The target is a clostridial protein containing the C-terminal domain of the sporulation initiation factor Spo0A. Its binding site is a largely hydrophobic loop and the two helices that flank it.

Target sequence: MNIVDRIYDALKTLGIRRTYKGYYYVADAVYLVMSDASMLLYISKDLYPKVARMHDTSINCVERNIRTIVSSCWQSEYVKNLELMAGIPLYRKPTSGEFIDILSSYLLVKRA

Starting minibinder, 66 residues: SKKLEELIKKHGRFKVRSLVGEAKKLGFSEEKAIEAFEKYAEYQKKAKEPEEIRKAWEKALEEARQ

Computed backbone of the complex, before any changes:
């Protein structure tokens, strides 16, 4: 199974569906971070601008729609799957950057 | 601190800051919070379910408090 399909499977496990406007934004953000983890240091300067360019949209649109996805997951029954992916208990809603970090790190470990 | 940075290098910034930060909010010194994280890192290797992850952390905190 290729890396993109694994990203989509992970989003499905978290209850994140293609009908979310940010679905492809967060998928591409995770893909980029899996390819270059340093992008997590510069989310607003590097990661989100690149995702916005890929989708011909604004940085603010990317940020808002990813934030909505994180909030939706946090409020859902699927949050326990997010904790399992993170490998730690989550006592607070993760930031969008932390959410992307959780998914990218999980998928890098599960490569084999 | 030096120990905290070594822990971050070994286990990743997100995990370390999340759990060390939580322990400090519960009243643990930084030294004890680091100790709890180190115990947790070993216990969580056996965790296969979300409940086991929380139990491993709670056990690590309890032991570090001693």
């Amino acid at each position: 199974m290729n890396i993109v399909d694994r990203i989509y499977d992970a989003l499905k496990t978290l209850g994140i569906r293609r009908t979310y406007k940010g679905y492809y934004y967060v998928a591409d953000a995770v893909y980029l971070v899996m390819s270059d983890a340093s992008m997590l240091l510069y989310i607003s300067k590097d990661l989100y601008p690149k995702v916005a360019r890929m989708h011909d949209t604004s940085i603010n649109c990317v940020e808002r729609n990813i934030r909505t996805i994180v909030s939706s997951c946090w409020q859902s029954e699927y949050v326990k799957n997010l904790e399992l992916m993170a490998g730690i208990p989550l006592y607070r809603k993760p930031t969008s950057g932390e959410f992307i970090d959780i998914l990218s790190s999980y998928l890098l470990v599960k490569r084999a | 601190s030096k120990k905290l940075e070594e822990l971050i290098k070994k286990h990743g910034r997100f995990k370390v800051r999340s759990l060390v930060g939580e322990a400090k909010k519960l009243g643990f010194s930084e030294e004890k919070a680091i100790e709890a994280f180190e115990k947790y890192a070993e216990y969580q290797k056996k965790a296969k379910e979300p409940e086991e992850i929380r139990k491993a952390w709670e056990k690590a905190l309890e032991e570090a408090r001693q």

Nothing here is measured experimentally; structures and binding effects alike are computational predictions.

The target loop runs through Gly87, Ile88, Pro89, Leu90 and Tyr91, with Lys80, Glu83 and Leu84 in the preceding helix and Glu98, Asp101 and Ile102 in the following one. The binder meets it with Phe14, Lys15, Leu19 and Glu22 from helix 2, Tyr40 from helix 3, and Pro50, Ile53, Arg54 and Trp57 from helix 4. Throughout, residues numbered up to 66 are the binder's, and higher numbers are the target's. Each mutant is built on the running best, initially the starting design.

## Mutant 1

The set Y40H, E49Q, P50L and R54K, compared with the running best, produces far looser predicted binding. No reliable complex emerges. The edits put at risk Tyr40's hydrogen bond to the target's Gly87 backbone, Pro50's packing against Lys80 and Leu84, and Arg54's salt bridge to Glu83. The starting design stays.

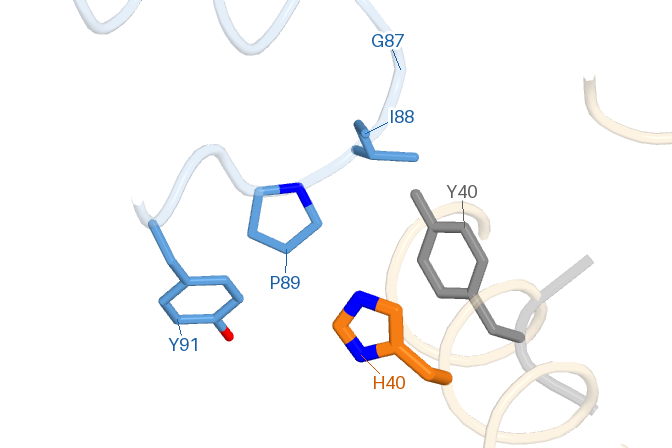
Y40H overlaid on the earlier pose near Gly87 and Ile88, with the old side chain gray, the new one orange and target residues blue. Each close-up shows one of several predicted models, with close polar atoms joined by dashes; some don't hold up in repeat predictions, and the text doesn't count them.

## Mutant 2

What is modeled here is K15R with I53L, and it appears to enhance binding greatly. Arg15 rests against target Ile88, as the lysine did. Leu53 keeps Leu84, Gly87 and Ile88 but trades Pro89 for Glu83, while Tyr40 picks up Pro89. Leucine branches farther from the backbone than isoleucine and may fit better, though neither edit is isolated. This becomes the running best.

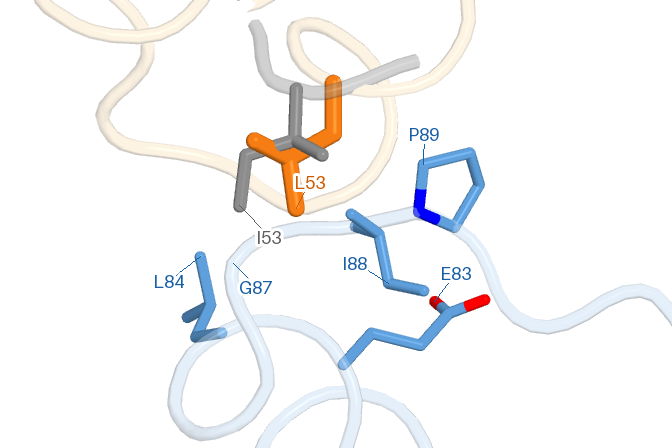
I53L among target Glu83, Leu84, Gly87, Ile88 and Pro89.

## Mutant 3

If L19M, K25Y, Y40H and L53N were made, predicted binding would be severely compromised. The binder cannot be placed with confidence. Asn53 puts a polar amide where leucine covered target Leu84 and Ile88, a plausible cost, but two other partners of Ile88, Leu19 and Tyr40, change too. The edits are dropped.

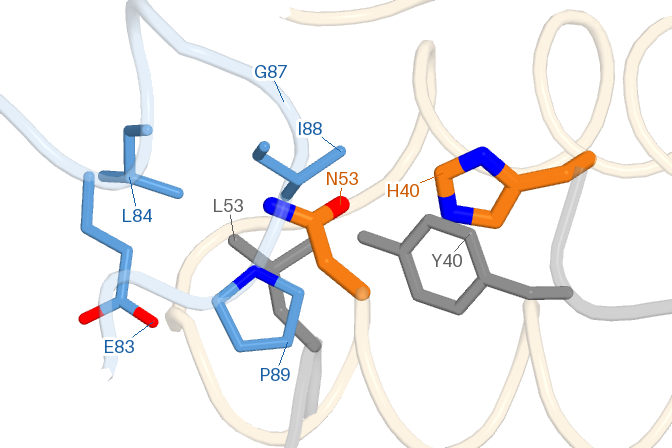
L53N and Y40H near target Leu84, Gly87 and Ile88.

## Mutant 4

The L19F, R54Y variant is predicted to bind much worse. Phe19 retains target Ile88 but loses Pro89. Tyr54 lies against Pro89 and Tyr91 and hydrogen-bonds to the latter, yet a neutral ring cannot keep the salt bridge to Glu83. The new contacts apparently fail to repay the losses, and neither edit is kept.

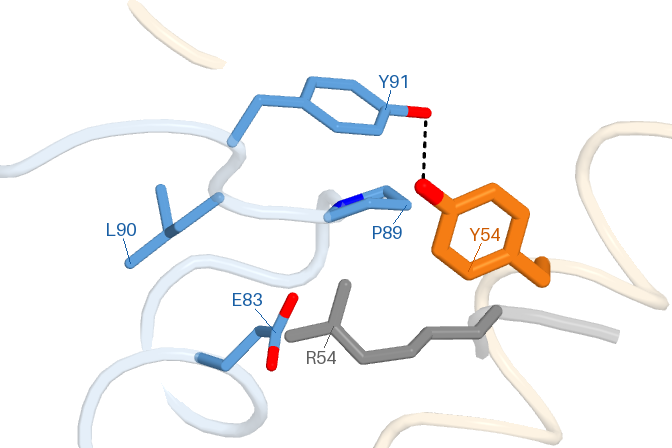
R54Y beside target Glu83, Pro89 and Tyr91.

## Mutant 5

Provided F14W and K25E are present, the binder's hold is expected to loosen sharply. The pose is uncertain. Glu25 should relieve the repulsion between Lys25 and target Arg92, so suspicion falls on tryptophan, perhaps too large for Phe14's place among Ile88, Leu90, Glu98 and Ile102. Both edits are discarded.

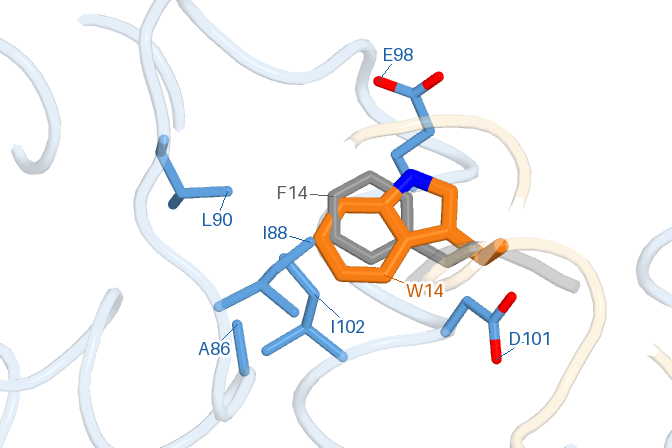
F14W among target Ile88, Leu90, Glu98 and Ile102.

## Mutant 6

In predicted binding, L53W with K55E makes the binder inferior to the running best. Trp53 keeps leucine's partners and adds target Pro89, while position 55 has no stable contact either way. Binder Arg13 gains bonds to Asp101 and Ser104, but Phe14 loses Leu90, Leu19 loses Pro89 and Glu22 loses Tyr91. The bulky ring may disturb how helix 2 sits. Neither edit stays.

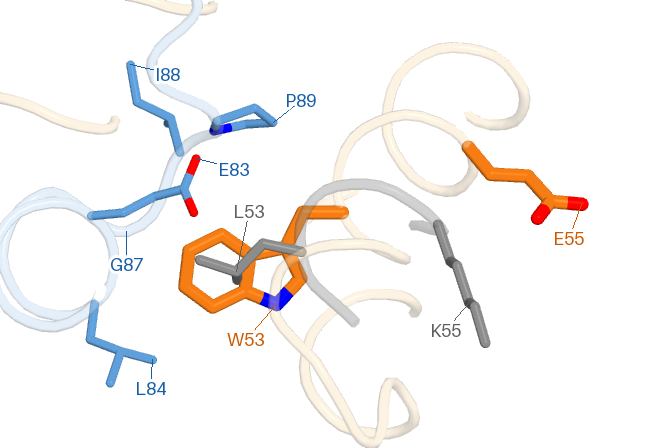
L53W and K55E with target Glu83, Leu84 and Pro89.

## Mutant 7

E22I with P50V, compared with the running best, produces much looser computed binding. Glu22 had touched target Tyr91, and Pro50 had touched Lys80 and Leu84. Both replacements are β-branched, which helices often accommodate poorly, but without a trustworthy pose the cause stays open. The pair is set aside.

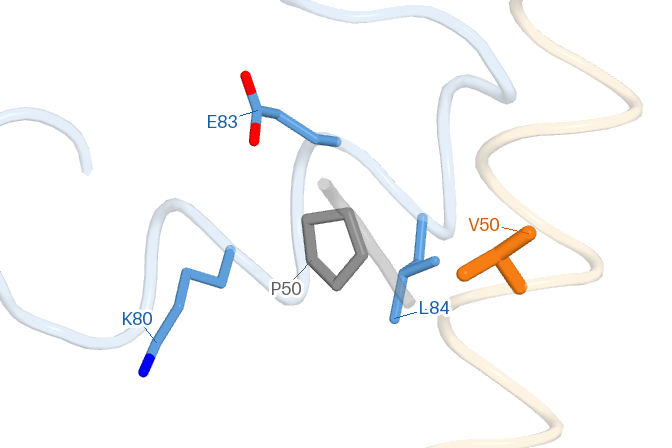
P50V overlaid on the earlier pose, by target Lys80, Glu83 and Leu84.

## Mutant 8

The modeled edits are R15W and Y40R, and they appear to impair binding heavily. No dependable arrangement is found. Both original residues contact target Ile88, so a bulky indole at 15 and a new charge at 40 may spoil the packing around it. The running best is unchanged.

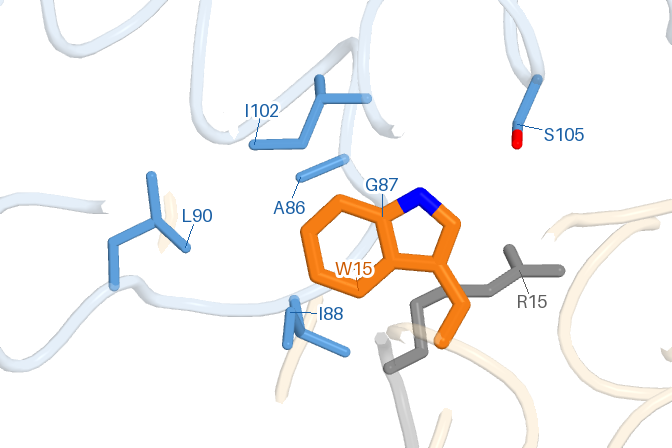
R15W near target Ala86, Gly87 and Ile88.

## Mutant 9

If F14Y, R15K, S18T and R54H were made, modeled binding would be badly compromised. Tyr14 adds target Asp101, Lys15 adds Gly87, and Thr18 meets Ile88 more fully than serine. His54 gains Tyr91 but offers Glu83 only a hydrogen bond. The missing salt bridge may matter, since the other contacts do not explain the decline. All four are dropped.

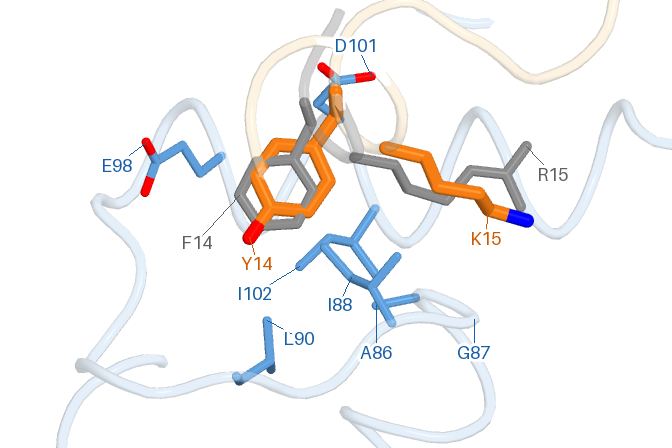
F14Y and R15K with target Gly87, Ile88, Asp101 and Ile102.

## Mutant 10

The K25D, Y40L variant binds far worse, by prediction, and has no well-defined pose. Asp25 removes a like charge near target Arg92, but Leu40 lacks both the hydroxyl that bonded to Gly87 and the ring that covered Ile88 and Pro89. Any electrostatic gain seems outweighed, and neither edit survives.

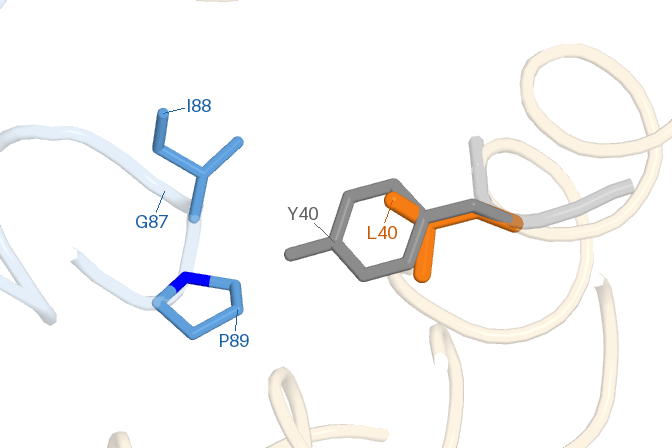
Y40L overlaid on the earlier pose, by target Gly87, Ile88 and Pro89.

## Mutant 11

With E22Y and Y40H present, the binder's hold is predicted to loosen greatly. His40 preserves the hydrogen bond to the target's Gly87 backbone but leaves Ile88 and Pro89, and Tyr22 loses Tyr91. Arg15 also slips off Ile88. That hydrogen bond seems insufficient once the surrounding packing goes. The running best stands.

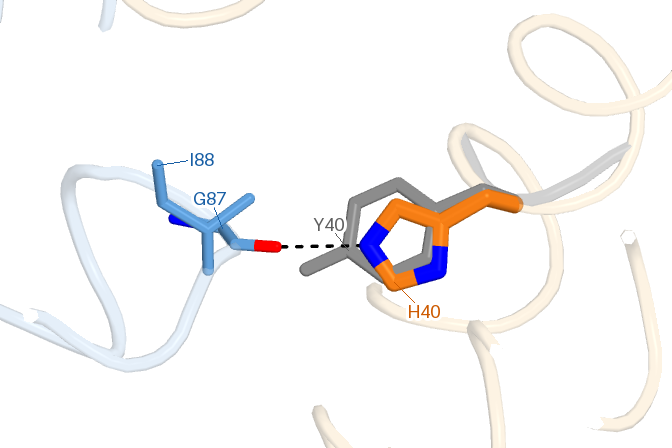
Y40H by target Gly87 and Ile88, with the old binder overlaid on the new pose.

## Mutant 12

In computed binding, L19F with R54K makes the binder far inferior to the running best. Phe19 only grazes target Ile88, where leucine met both Ile88 and Pro89. Lys54 lies along Pro89 and Tyr91 without bridging to Glu83, suggesting that positive charge alone cannot replace arginine's longer reach and forked tip. Both edits are left behind.

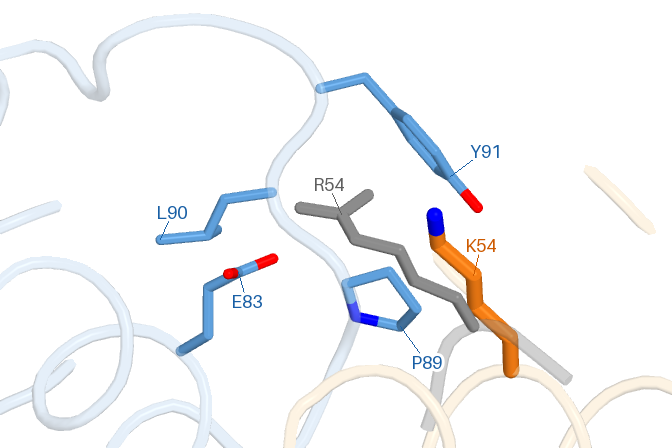
R54K beside target Glu83, Pro89 and Tyr91.

## Mutant 13

E22K with Y40L, set against the running best, produces much looser predicted binding. Lys22 still touches target Tyr91 despite the reversed charge. Leu40 keeps Ile88 but gives up Pro89 and the Gly87 hydrogen bond. A ring probably spans this loop better, although the charge reversal may also contribute. Neither is retained.

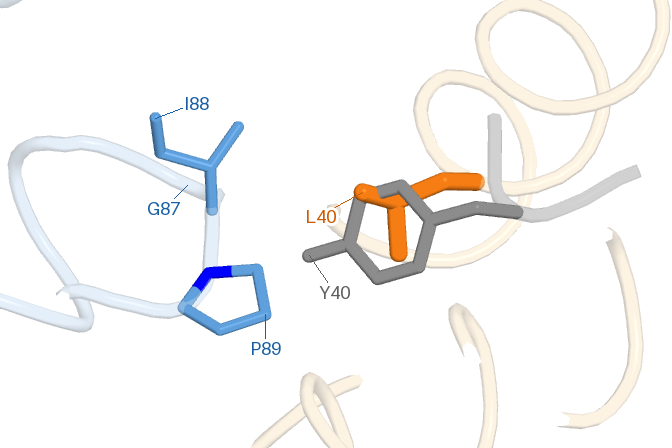
Y40L against target Gly87, Ile88 and Pro89.

## Mutant 14

Here S18A, E22N, L53F and R54E are modeled, and they appear to impair binding severely. The new contacts cannot be read reliably. Glu54 would put a negative charge where arginine paired with target Glu83, and Phe53 may crowd the space beside Leu84. The set is discarded.

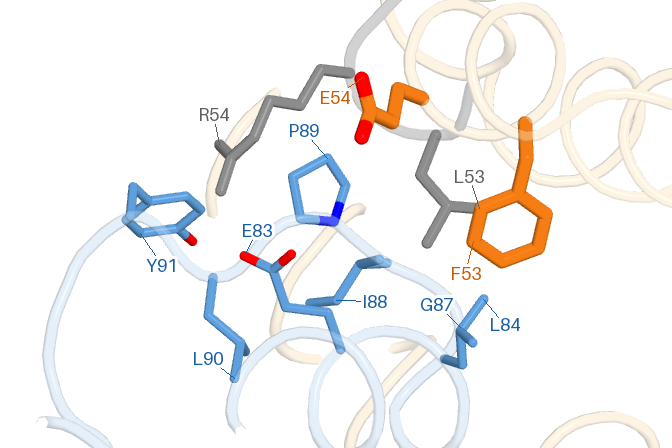
L53F and R54E near target Glu83, Leu84 and Pro89.

## Mutant 15

Were L19F, E22Q, K48I and P50A made, binding would be expected to suffer greatly. No convincing complex forms. Lys48, in a binder loop, had only brushed target Leu84. Phe19 is a reasonable suspect, having lost Pro89 in mutants 4 and 12, but it has never been changed alone. The running best remains.

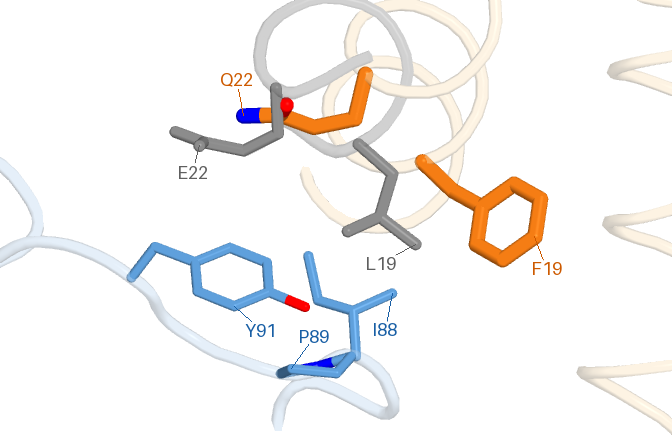
L19F and E22Q near target Ile88, Pro89 and Tyr91.

## Mutant 16

The R15M, R54K variant is computed to bind much worse, and its pose shifts. Met15 contacts target Gly87 instead of Ile88, while Lys54 touches Tyr91 and abandons Glu83 and Pro89. Tyr40 loses Ile88 too. A new salt bridge from binder Arg13 to Asp101 apparently cannot compensate, and both arginines stay.

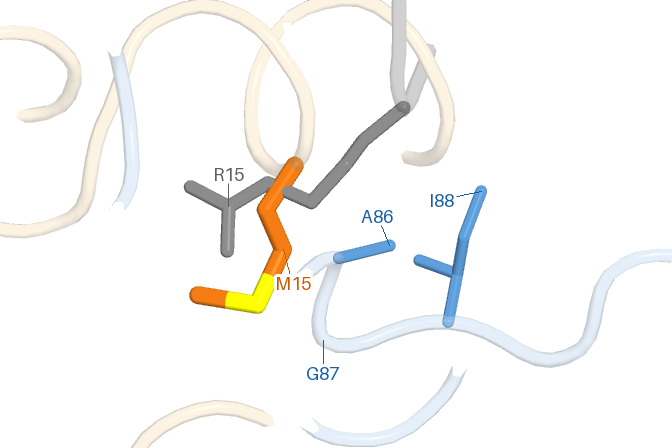
R15M beside target Ala86, Gly87 and Ile88.

## Mutant 17

Provided F14L, S18N, Y40F and L53I are present, the modeled hold loosens markedly. The smaller Leu14 keeps target Glu98 and Ile102 but no longer reaches Ile88 or Leu90. Asn18 gains a hydrogen bond to the Pro89 backbone, Phe40 keeps its packing without the Gly87 bond, and Ile53 trades Glu83 back for Pro89. Lost coverage at 14 and the reversion at 53 are plausible causes. The set is dropped.

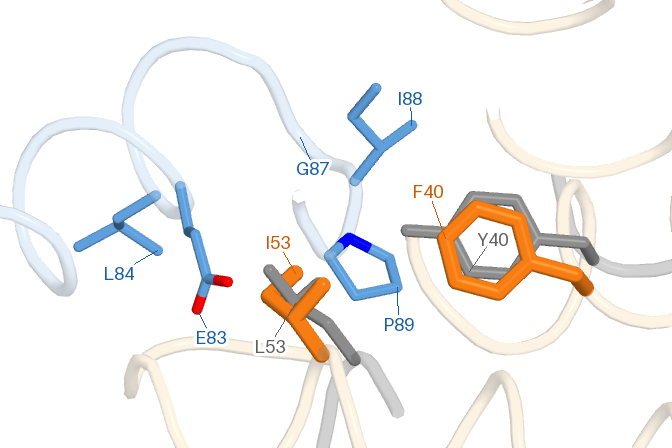
L53I and Y40F with target Leu84, Gly87, Ile88 and Pro89.

## Mutant 18

In terms of predicted binding, E22Q, Y40F, E49T and P50A make the binder superior to the running best. Gln22 retains target Tyr91, and Thr49, like the glutamate, only skims Leu84. Ala50 keeps Lys80 and exchanges Leu84 for Glu83, which Leu53 releases. Phe40 still covers Ile88 and Pro89, so the hydrogen bond to Gly87 looks dispensable here. The contacts do not single out a source for the gain. All four edits enter the running best.

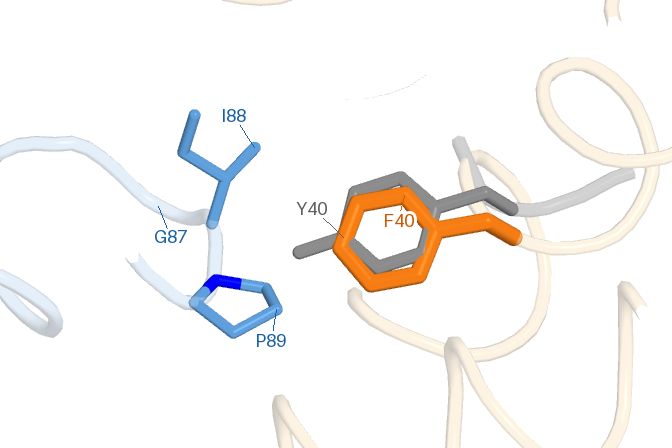
Y40F against target Gly87, Ile88 and Pro89.

## Mutant 19

L53K with R54K, compared with the running best, produces far looser predicted binding. No pose is reliable. Lys53 would bring a charge to the patch leucine covered on target Leu84, Gly87 and Ile88. Lys54 endangers arginine's salt bridge to Glu83 and the hydrogen bond it now makes to Tyr91. Neither edit is adopted.

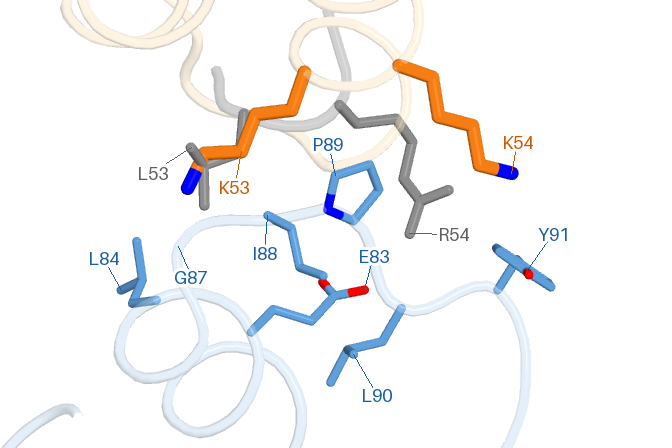
L53K and R54K near target Glu83, Leu84, Ile88 and Tyr91.

## The resulting design

The overall best is mutant 18, which carries K15R, E22Q, Y40F, E49T, P50A and I53L. Its interface is modeled with confidence, and it is predicted to bind far better than the start.

Final sequence: SKKLEELIKKHGRFRVRSLVGQAKKLGFSEEKAIEAFEKFAEYQKKAKTAEELRKAWEKALEEARQ

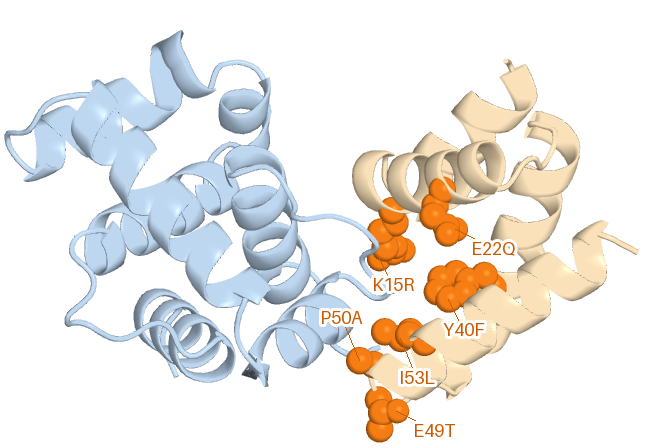
The final complex, with the target pale blue, the binder pale orange and side chains that differ from the start as orange spheres.

Every mutant combines edits, so preferences at single positions are inferences. Above all, the predictions favor a close-fitting hydrophobic surround for the target's Ile88 and Pro89. On the binder, that means phenylalanine at 14 to span Ile88, Leu90, Glu98 and Ile102, leucines at 19 and 53, and a six-membered aromatic ring at 40, where packing seems to matter more than a hydroxyl. Arg15 adds a long side chain against Ile88. Trp57 covers Pro89 and Tyr91, though no alternative is tested.

Around this core, the predictions favor arginine at 54, the only residue tried there that is seen to form a salt bridge with target Glu83. Glutamine at 22 suits Tyr91, and a small alanine at 50 fits beside Lys80 and Glu83. They disfavor designs that replace Arg54, even with lysine, resize Phe14, put aromatic bulk at 19 or 53, make 53 polar or charged, or place histidine, leucine or arginine at 40. Extra contacts toward target Asp101 do not appear to make up for disturbed packing on the loop.